The starting design is a 93-residue minibinder that lies against an NADH-dependent flavin reductase from the Terrabacteria group.

Target sequence: MIDPREFRNTLGRFASGITIVSTVQEGEVHGMTANGFVSVSLDPPLVLVSIDHKTRMHQILPQTKTYGISILMHDQQQVSQHFAGRPQESTPEFFWHNDIPLIQDSLAYIVCDVVDEHPAGDHTLYIGRVNWISYREEEPLIFYGGKYRSLTKLEV

Starting binder: MKKTTLNIEFEGKKYELKIKIKKITKNTYDVRGLATDEDGEKYPAQLKVAKNGEVSPNADVEGFYEDEEEERVQKMLLEKLAEEGKKYVKEQQ

This is the structural model for those sequences.
């Protein structure tokens, strides 16, 4: 039997960027902080997000069938905290690409159509076909060991 | 709007939790909290309470595994917010 706390700690050894997955339903933006993001294919261009069945996003994505992914920049910890249930003094700003909301001033953007859904235990894997991308040459916000981090260059 | 302050001891640490409760729709109340520990660290939290007492979270997260101590503190704060929110909603009937 794998202890859930130990499993989460083990997973936390895998450093990651941080994304906000966002969509709009009936004029309301829904966003969530997520690390369960994977690049899947170059041709066709596919990505994957793993979404817990308990989330509102899991109820919404099958209906909206489109979403944005904002890869957060090093100075966007407050954005991550906001969408993770930790209210901040300011509210994140959005910009829009073809009616898809994205987080202003992020490091990179990916806009997707949901093309497949695969139940996997208590999550569903949503396969997204990418139809638009944009990025900046800046540094990402990093998450490691349950904490926000920044990059440090390796000495050579 | 209701404002309340609680002094809490949790896992050997003391917190001052300031709570604000505000009606945001006919049937829904917003409950926000800001806790400050002995070292001055801030811990914000928020949830919603319905007129019928049902508590709902204000956020979704996925694959985002926070530090265990921080998660326990967050859970404790949300329990306090739920208690105060339900109490206030009941008093409004």
């Amino acid at each position: 039997m794998i202890d859930p706390r130990e499993f989460r700690n083990t997973l936390g050894r895998f450093a990651s960027g941080i994304t906000i997955v966002s969509t709009v339903q009936e004029g309301e933006v829904h966003g969530m902080t997520a690390n369960g993001f994977v690049s899947v294919s170059l041709d066709p261009p596919l990505v994957l997000v793993s979404i817990d069945h308990k989330t509102r996003m899991h109820q919404i994505l099958p209906q909206t069938k489109t979403y944005g992914i904002s890869i957060l920049m090093h100075d966007q910890q407050q954005v991550s905290q906001h969408f993770a249930g930790r209210p901040q003094e300011s509210t994140p700003e959005f910009f829009w690409h073809n009616d898809i909301p994205l987080i202003q001033d992020s490091l990179a953007y990916i806009v997707c159509d949901v093309v497949d859904e695969h139940p996997a235990g208590d999550h569903t894997l949503y396969i997204g076909r990418v139809n638009w991308i944009s990025y900046r040459e800046e540094e990402p916000l990093i998450f490691y060991g349950g904490k926000y981090r920044s990059l440090t260059k390796l000495e050579v | 709007m209701k404002k309340t302050t609680l002094n809490i001891e949790f896992e050997g640490k003391k917190y001052e939790l300031k709570i604000k409760i505000k009606k945001i729709t006919k049937n829904t109340y917003d409950v926000r909290g800001l806790a400050t520990d002995e070292d001055g660290e801030k811990y914000p939290a928020q949830l919603k309470v319905a007129k019928n007492g049902e508590v709902s979270p204000n956020a979704d997260v996925e694959g985002f595994y926070e530090d265990e101590e921080e998660e326990r503190v967050q859970k404790m704060l949300l329990e306090k917010l739920a208690e105060e929110g339900k109490k206030y909603v009941k008093e409004q009937q």

All structures and binding outcomes here are computed predictions, not measurements.

A binder loop spanning residues 59 to 66 makes much of the contact. Its D60 rests on target M32, T55 and R56, its E62 reaches target H123, and its F64 packs against target I18, T33, A84, F143 and Y148. The binder's fourth strand lies on target R86 and P87, while glutamates on its first helix pair with target R5, R8 and K147. Each variant is compared with the template, meaning the best design so far, and swaps always refer to binder residues.

The first swap, Q74M, replaces a helix glutamine that packs against target R86 and hydrogen-bonds to it. Q74M likely makes the binder looser than the template. No reliable pose emerges, so new contacts cannot be read. Methionine has similar reach but no amide, which suggests that the polar tip matters beside arginine.

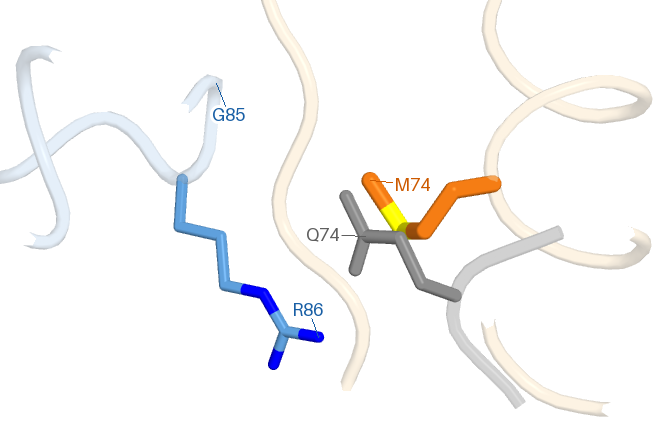
Q74M beside target G85 and R86, with the old side chain gray, the new one orange and target residues blue. Only one of the repeated predictions is pictured each time, with dashes for its possible hydrogen bonds; the text goes by what most predictions agree on, which may be fewer bonds.

E62A and Y65F come together in the loop. E62 packs on target M32, A34, S50 and I51, hydrogen-bonds to H123, and sits near the like-charged D52; binder Y65 leans on target R8. With these swaps, the binder is expected to bind less strongly. Its placement becomes uncertain. Losing the glutamate's packing may outweigh any relief from repulsion, but the tyrosine's missing hydroxyl could also contribute.

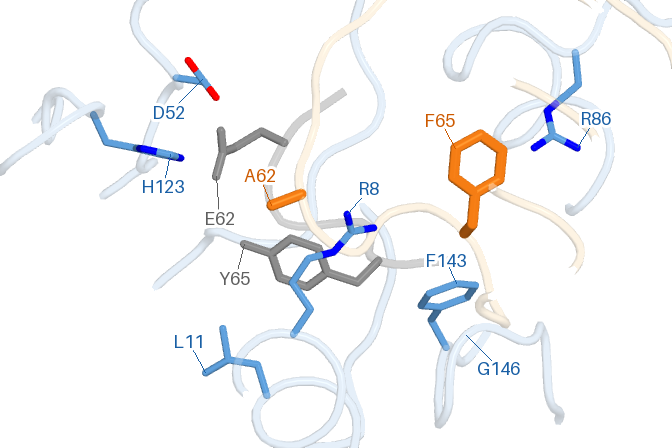
E62A and Y65F laid onto the template's pose, near target R8, D52, R86 and H123.

E68S shortens a helix glutamate that packs on target R5 and forms a salt bridge with it. Our model suggests that the swap hinders recognition of the target. The variant has no dependable pose. Serine plausibly lacks both the charge and the length to hold the arginine.

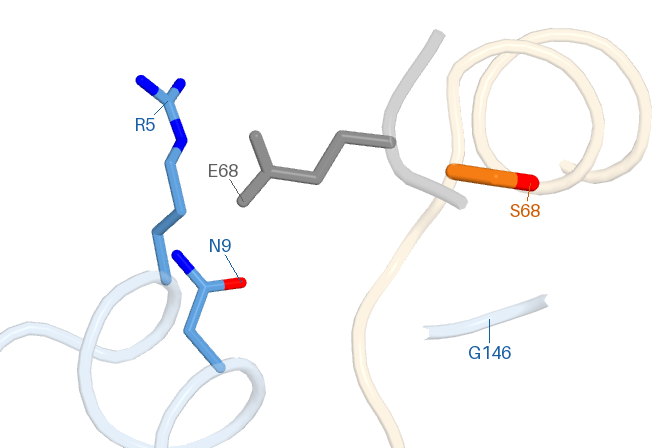
E68S with target R5, N9 and G146.

P44F puts an aromatic ring on the fourth strand, where proline rests against target R86 and P87. In the complex, this is predicted to be an affinity-reducing change. The binder cannot be placed with confidence; a compact proline may simply fit this target loop better than a bulky ring.

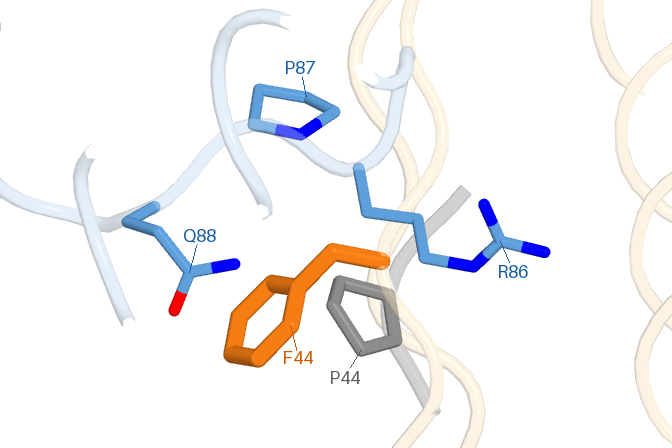
P44F next to target R86, P87 and Q88.

On the same strand, Q46Y replaces a glutamine lying against target P87. The model says this weakens the interface, and the pose is again unresolved. Aromatic rings often stack well on proline, but here tyrosine may lack the room or the angle. The starting design is still the template.

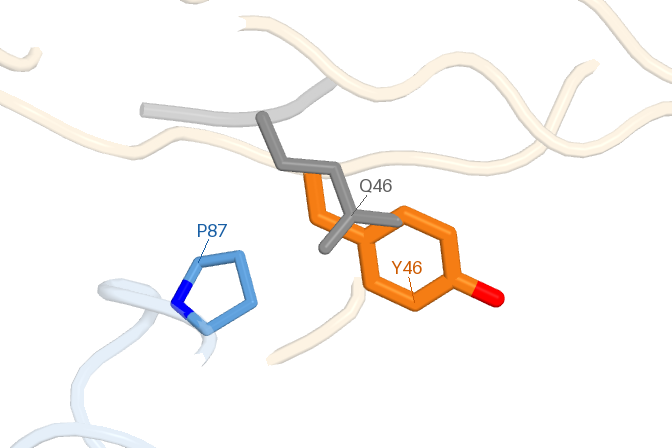
Q46Y facing target P87.

P57L alters a loop proline that has no lasting contact with the target. Set against the template, the variant shows a large gain in predicted affinity. L57 packs on target K54 and forms backbone-to-backbone hydrogen bonds with K54 and R56. Proline has no backbone NH and restricts the chain's shape, so replacing it probably allows this pairing.

The whole binder also shifts. Its T28 now hydrogen-bonds to target R56, and its Q46 pairs backbones with target G85. Binder D60 gives up target M32, T55 and the R56 backbone, and moves near D52. P57L is carried forward as the new template.

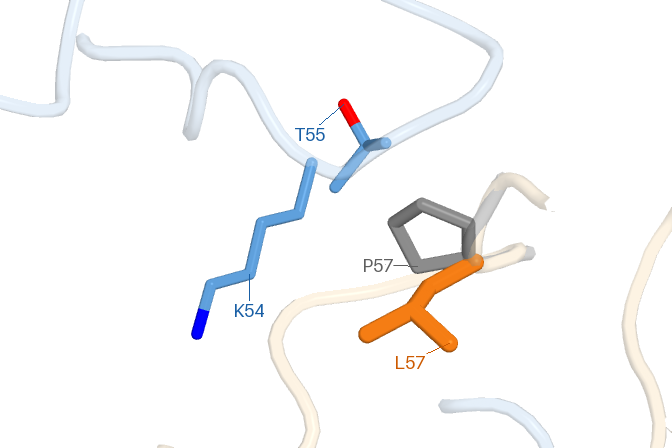
P57L by target K54 and T55, with the old binder laid onto the new pose.

G53L adds a side chain on the fifth strand, at a glycine with no steady target contact. It likely makes the binder neither tighter nor looser. Leucine finds no partner either, presumably because the position lies away from the interface, and the template keeps glycine.

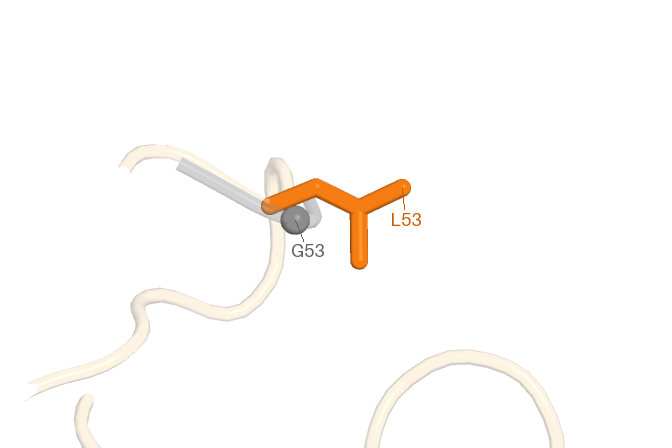
G53L, with no target residue near enough to draw.

E66S changes a loop glutamate that, in the shifted pose, only grazes target G146. With this swap, the binder is expected to bind much less strongly. Serine brushes target R8, R86, F143 and G146, while binder E62 loses a backbone hydrogen bond to R8 and binder Y65 comes off R86. The direct contacts at 66 hardly explain so large an effect. The glutamate may support the loop's shape or complement the nearby positive charge.

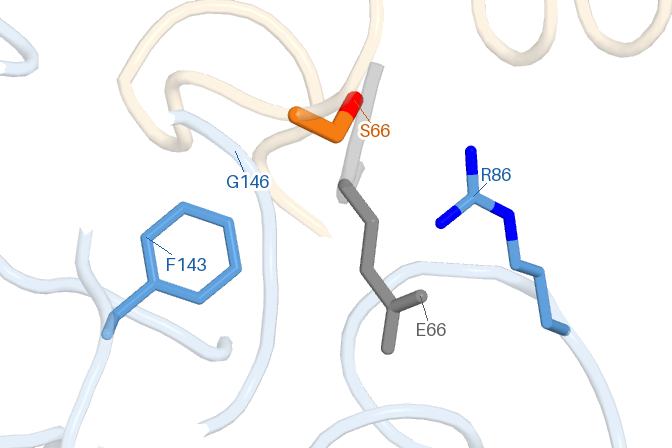
E66S near target R86, F143 and G146, with the old binder laid onto the new pose.

E71W replaces a helix glutamate that makes salt bridges with target R5 and R8. Our model suggests that recognition is essentially unaffected, and the template is unchanged. Tryptophan makes no consistent contact, so these bridges appear dispensable, perhaps because binder E68 still holds R5.

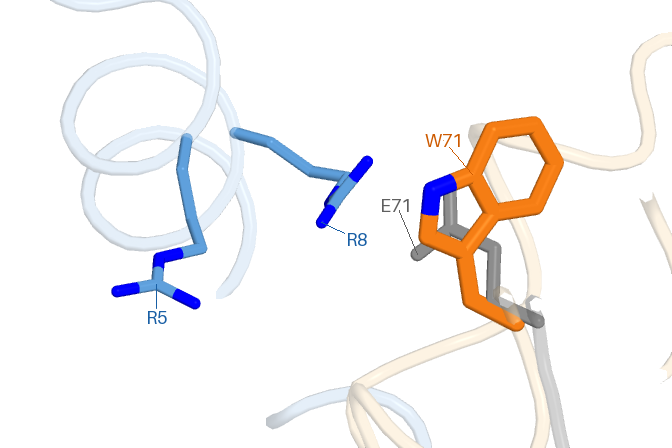
E71W with target R5 and R8.

E70Q removes the charge from the neighboring glutamate, which now forms a salt bridge with target R86. The computed result is an affinity-reducing change. Glutamine only skims target G146, and the binder moves: its D60 regains its original contacts, while the hydrogen bonds from its T28 to target R56, Q46 to G85 and L57 to K54 disappear. Since the side chain's size barely changes, the charge probably helps anchor the template's pose.

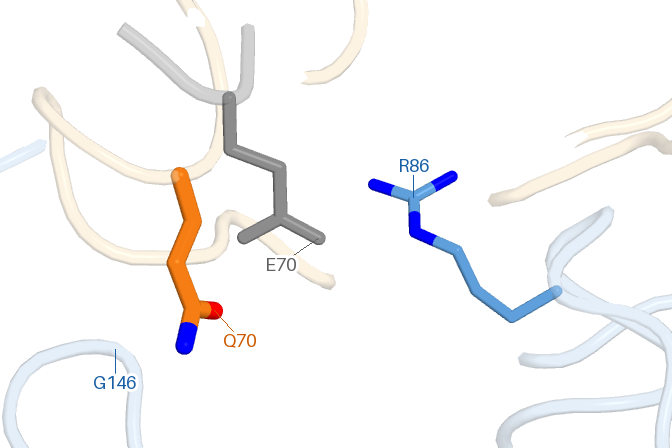
E70Q near target R86 and G146.

L57G strips the side chain from the residue that packs on target K54 and pairs with the K54 and R56 backbone. The model says this greatly weakens the interface, leaving no trustworthy pose. Glycine has a backbone NH, so that alone is evidently insufficient. The position seems also to need a side chain that packs and limits the loop's flexibility.

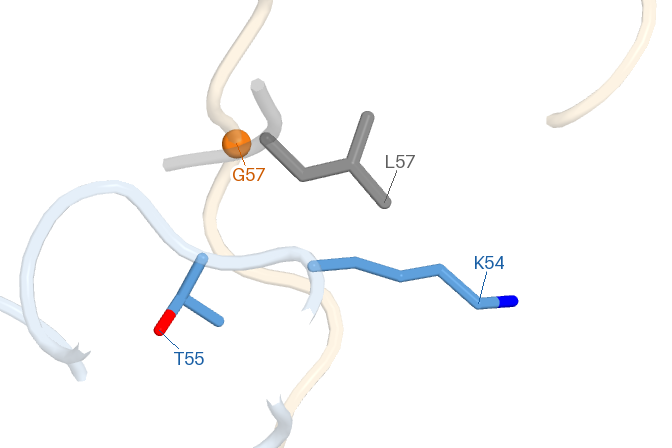
L57G beside target K54 and T55.

Y65H and E68W are made together, replacing a tyrosine that lies on target R86 and the glutamate paired with target R5. The variant shows a large loss in predicted affinity, and its position on the target is unclear. As with E68S, the charge facing R5 is gone, which is a plausible cause, although the histidine's share cannot be separated out.

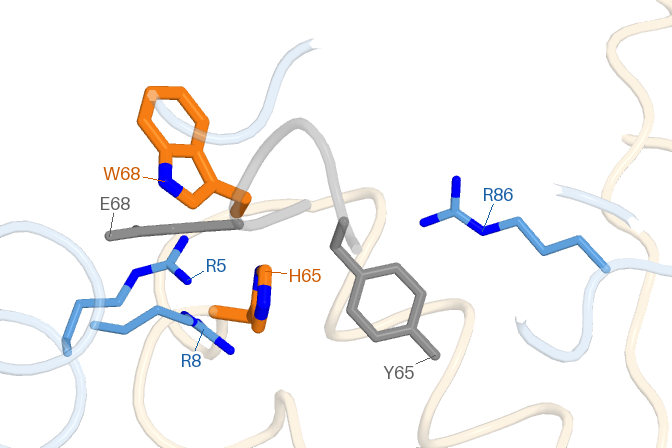
Y65H and E68W laid onto the template's pose, with target R5, R8 and R86.

K48F changes a fourth-strand lysine that packs against target R56. It likely makes the binder much tighter. Phenylalanine keeps that contact and adds target H30. A reasonable reading is that it removes a positive charge from beside arginine and offers a flat ring for both target residues to lie against.

Elsewhere, binder K26 gains packing and a backbone hydrogen bond with target E26, and binder N58 bonds to the backbone of target F83. Binder T28 loses its bond to target R56, and binder F64 its packing on target N35. The template now carries P57L and K48F.

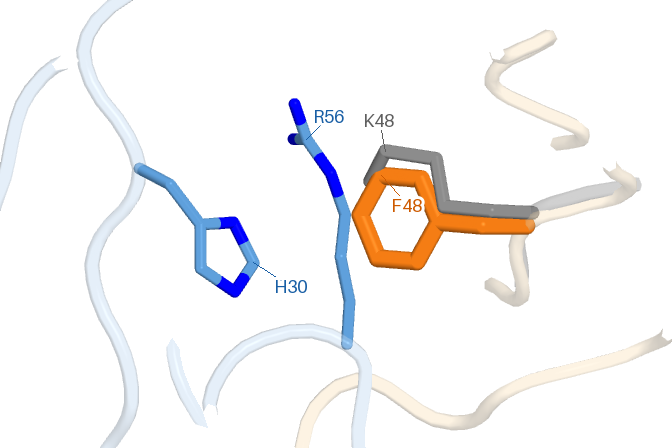
K48F with target H30 and R56.

R32M and L57I alter an arginine resting on target P87 and the leucine paired with the backbone of target K54 and R56. With both swaps, the binder is expected to bind about as strongly, so neither is adopted. Methionine still covers P87, and isoleucine keeps the backbone bonds while packing on target K54 and T55. Unless opposing effects cancel, binder position 32 needs no charge and 57 accepts either branched hydrophobic residue.

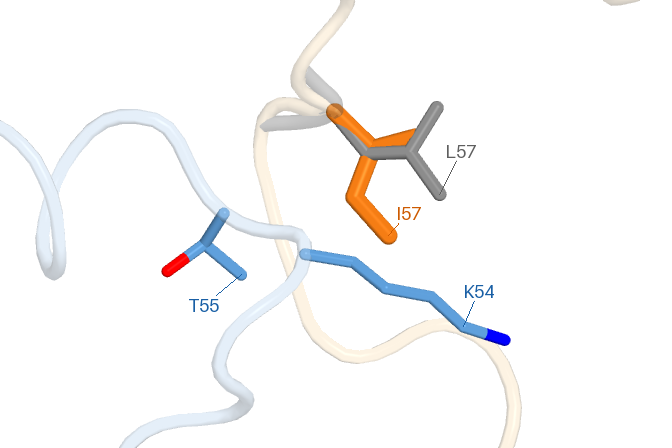
L57I against target K54 and T55.

N58F replaces the loop asparagine that hydrogen-bonds to the backbone of target F83. Our model suggests that this hinders recognition. The ring packs on target H30, F83 and G85, but cannot make that bond and may crowd the space. Added contact need not mean a better fit.

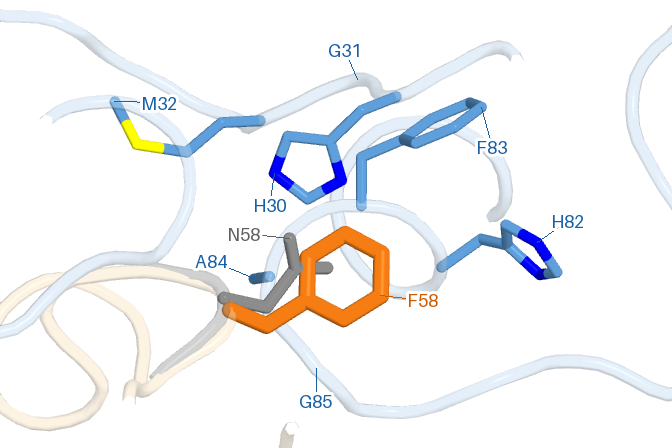
N58F among target H30, M32, F83 and G85.

N58A and E70D shorten that same asparagine and the glutamate bridged to target R86. Together they are predicted to be an affinity-enhancing change, and both are kept. Alanine lightly touches target M32, F83 and G85, and aspartate retains the salt bridge. Binder D60 now packs on target D52 and hydrogen-bonds to H123. Smaller side chains may let the loop settle, though neither swap can take sole credit. Since alanine also lacks the bond to F83, bulk becomes the likelier problem with N58F.

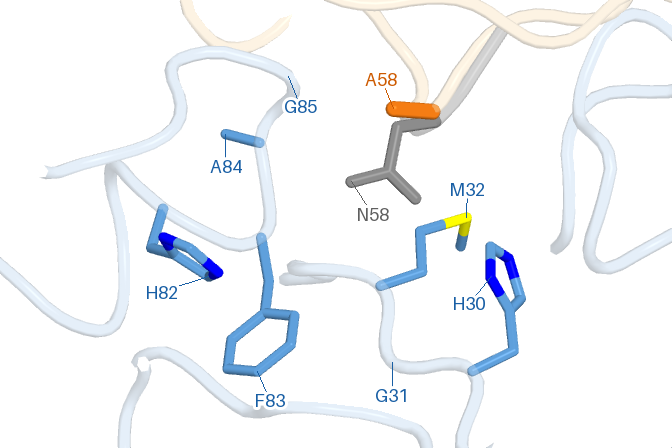
N58A among target H30, M32, F83 and G85.

This variant is the best overall. It carries K48F, P57L, N58A and E70D, has a confidently modelled interface, and is predicted to bind far better than the start.

Final binder: MKKTTLNIEFEGKKYELKIKIKKITKNTYDVRGLATDEDGEKYPAQLFVAKNGEVSLAADVEGFYEDEEDERVQKMLLEKLAEEGKKYVKEQQ

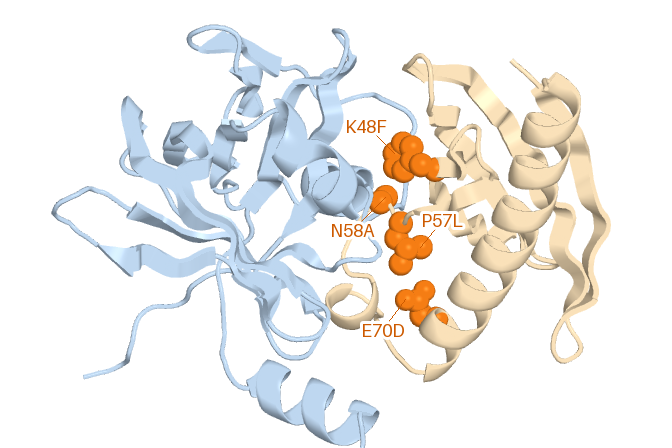
The final complex, with the target pale blue, the binder pale orange and the changed side chains as orange spheres.

For this target, the predictions favor a branched hydrophobic residue at binder position 57, with its backbone free to pair with target K54 and R56, and an aromatic ring at 48 against target H30 and R56. They favor acids at 68 for target R5 and at 70 for target R86, along with glutamate at 66 and glutamine at 74. A small residue at 58 suits the design, at least alongside D70. Binder F64 stays packed on target I18, T33 and F143, although it is never varied. Positions 53 and 71 look tolerant.

The changes to avoid, by these predictions, are proline or glycine at 57, lysine at 48, loss of the acids at 66, 68 or 70, and large rings at 44, 46 or 58, with the caveat that 44 and 46 are tested only in the starting design.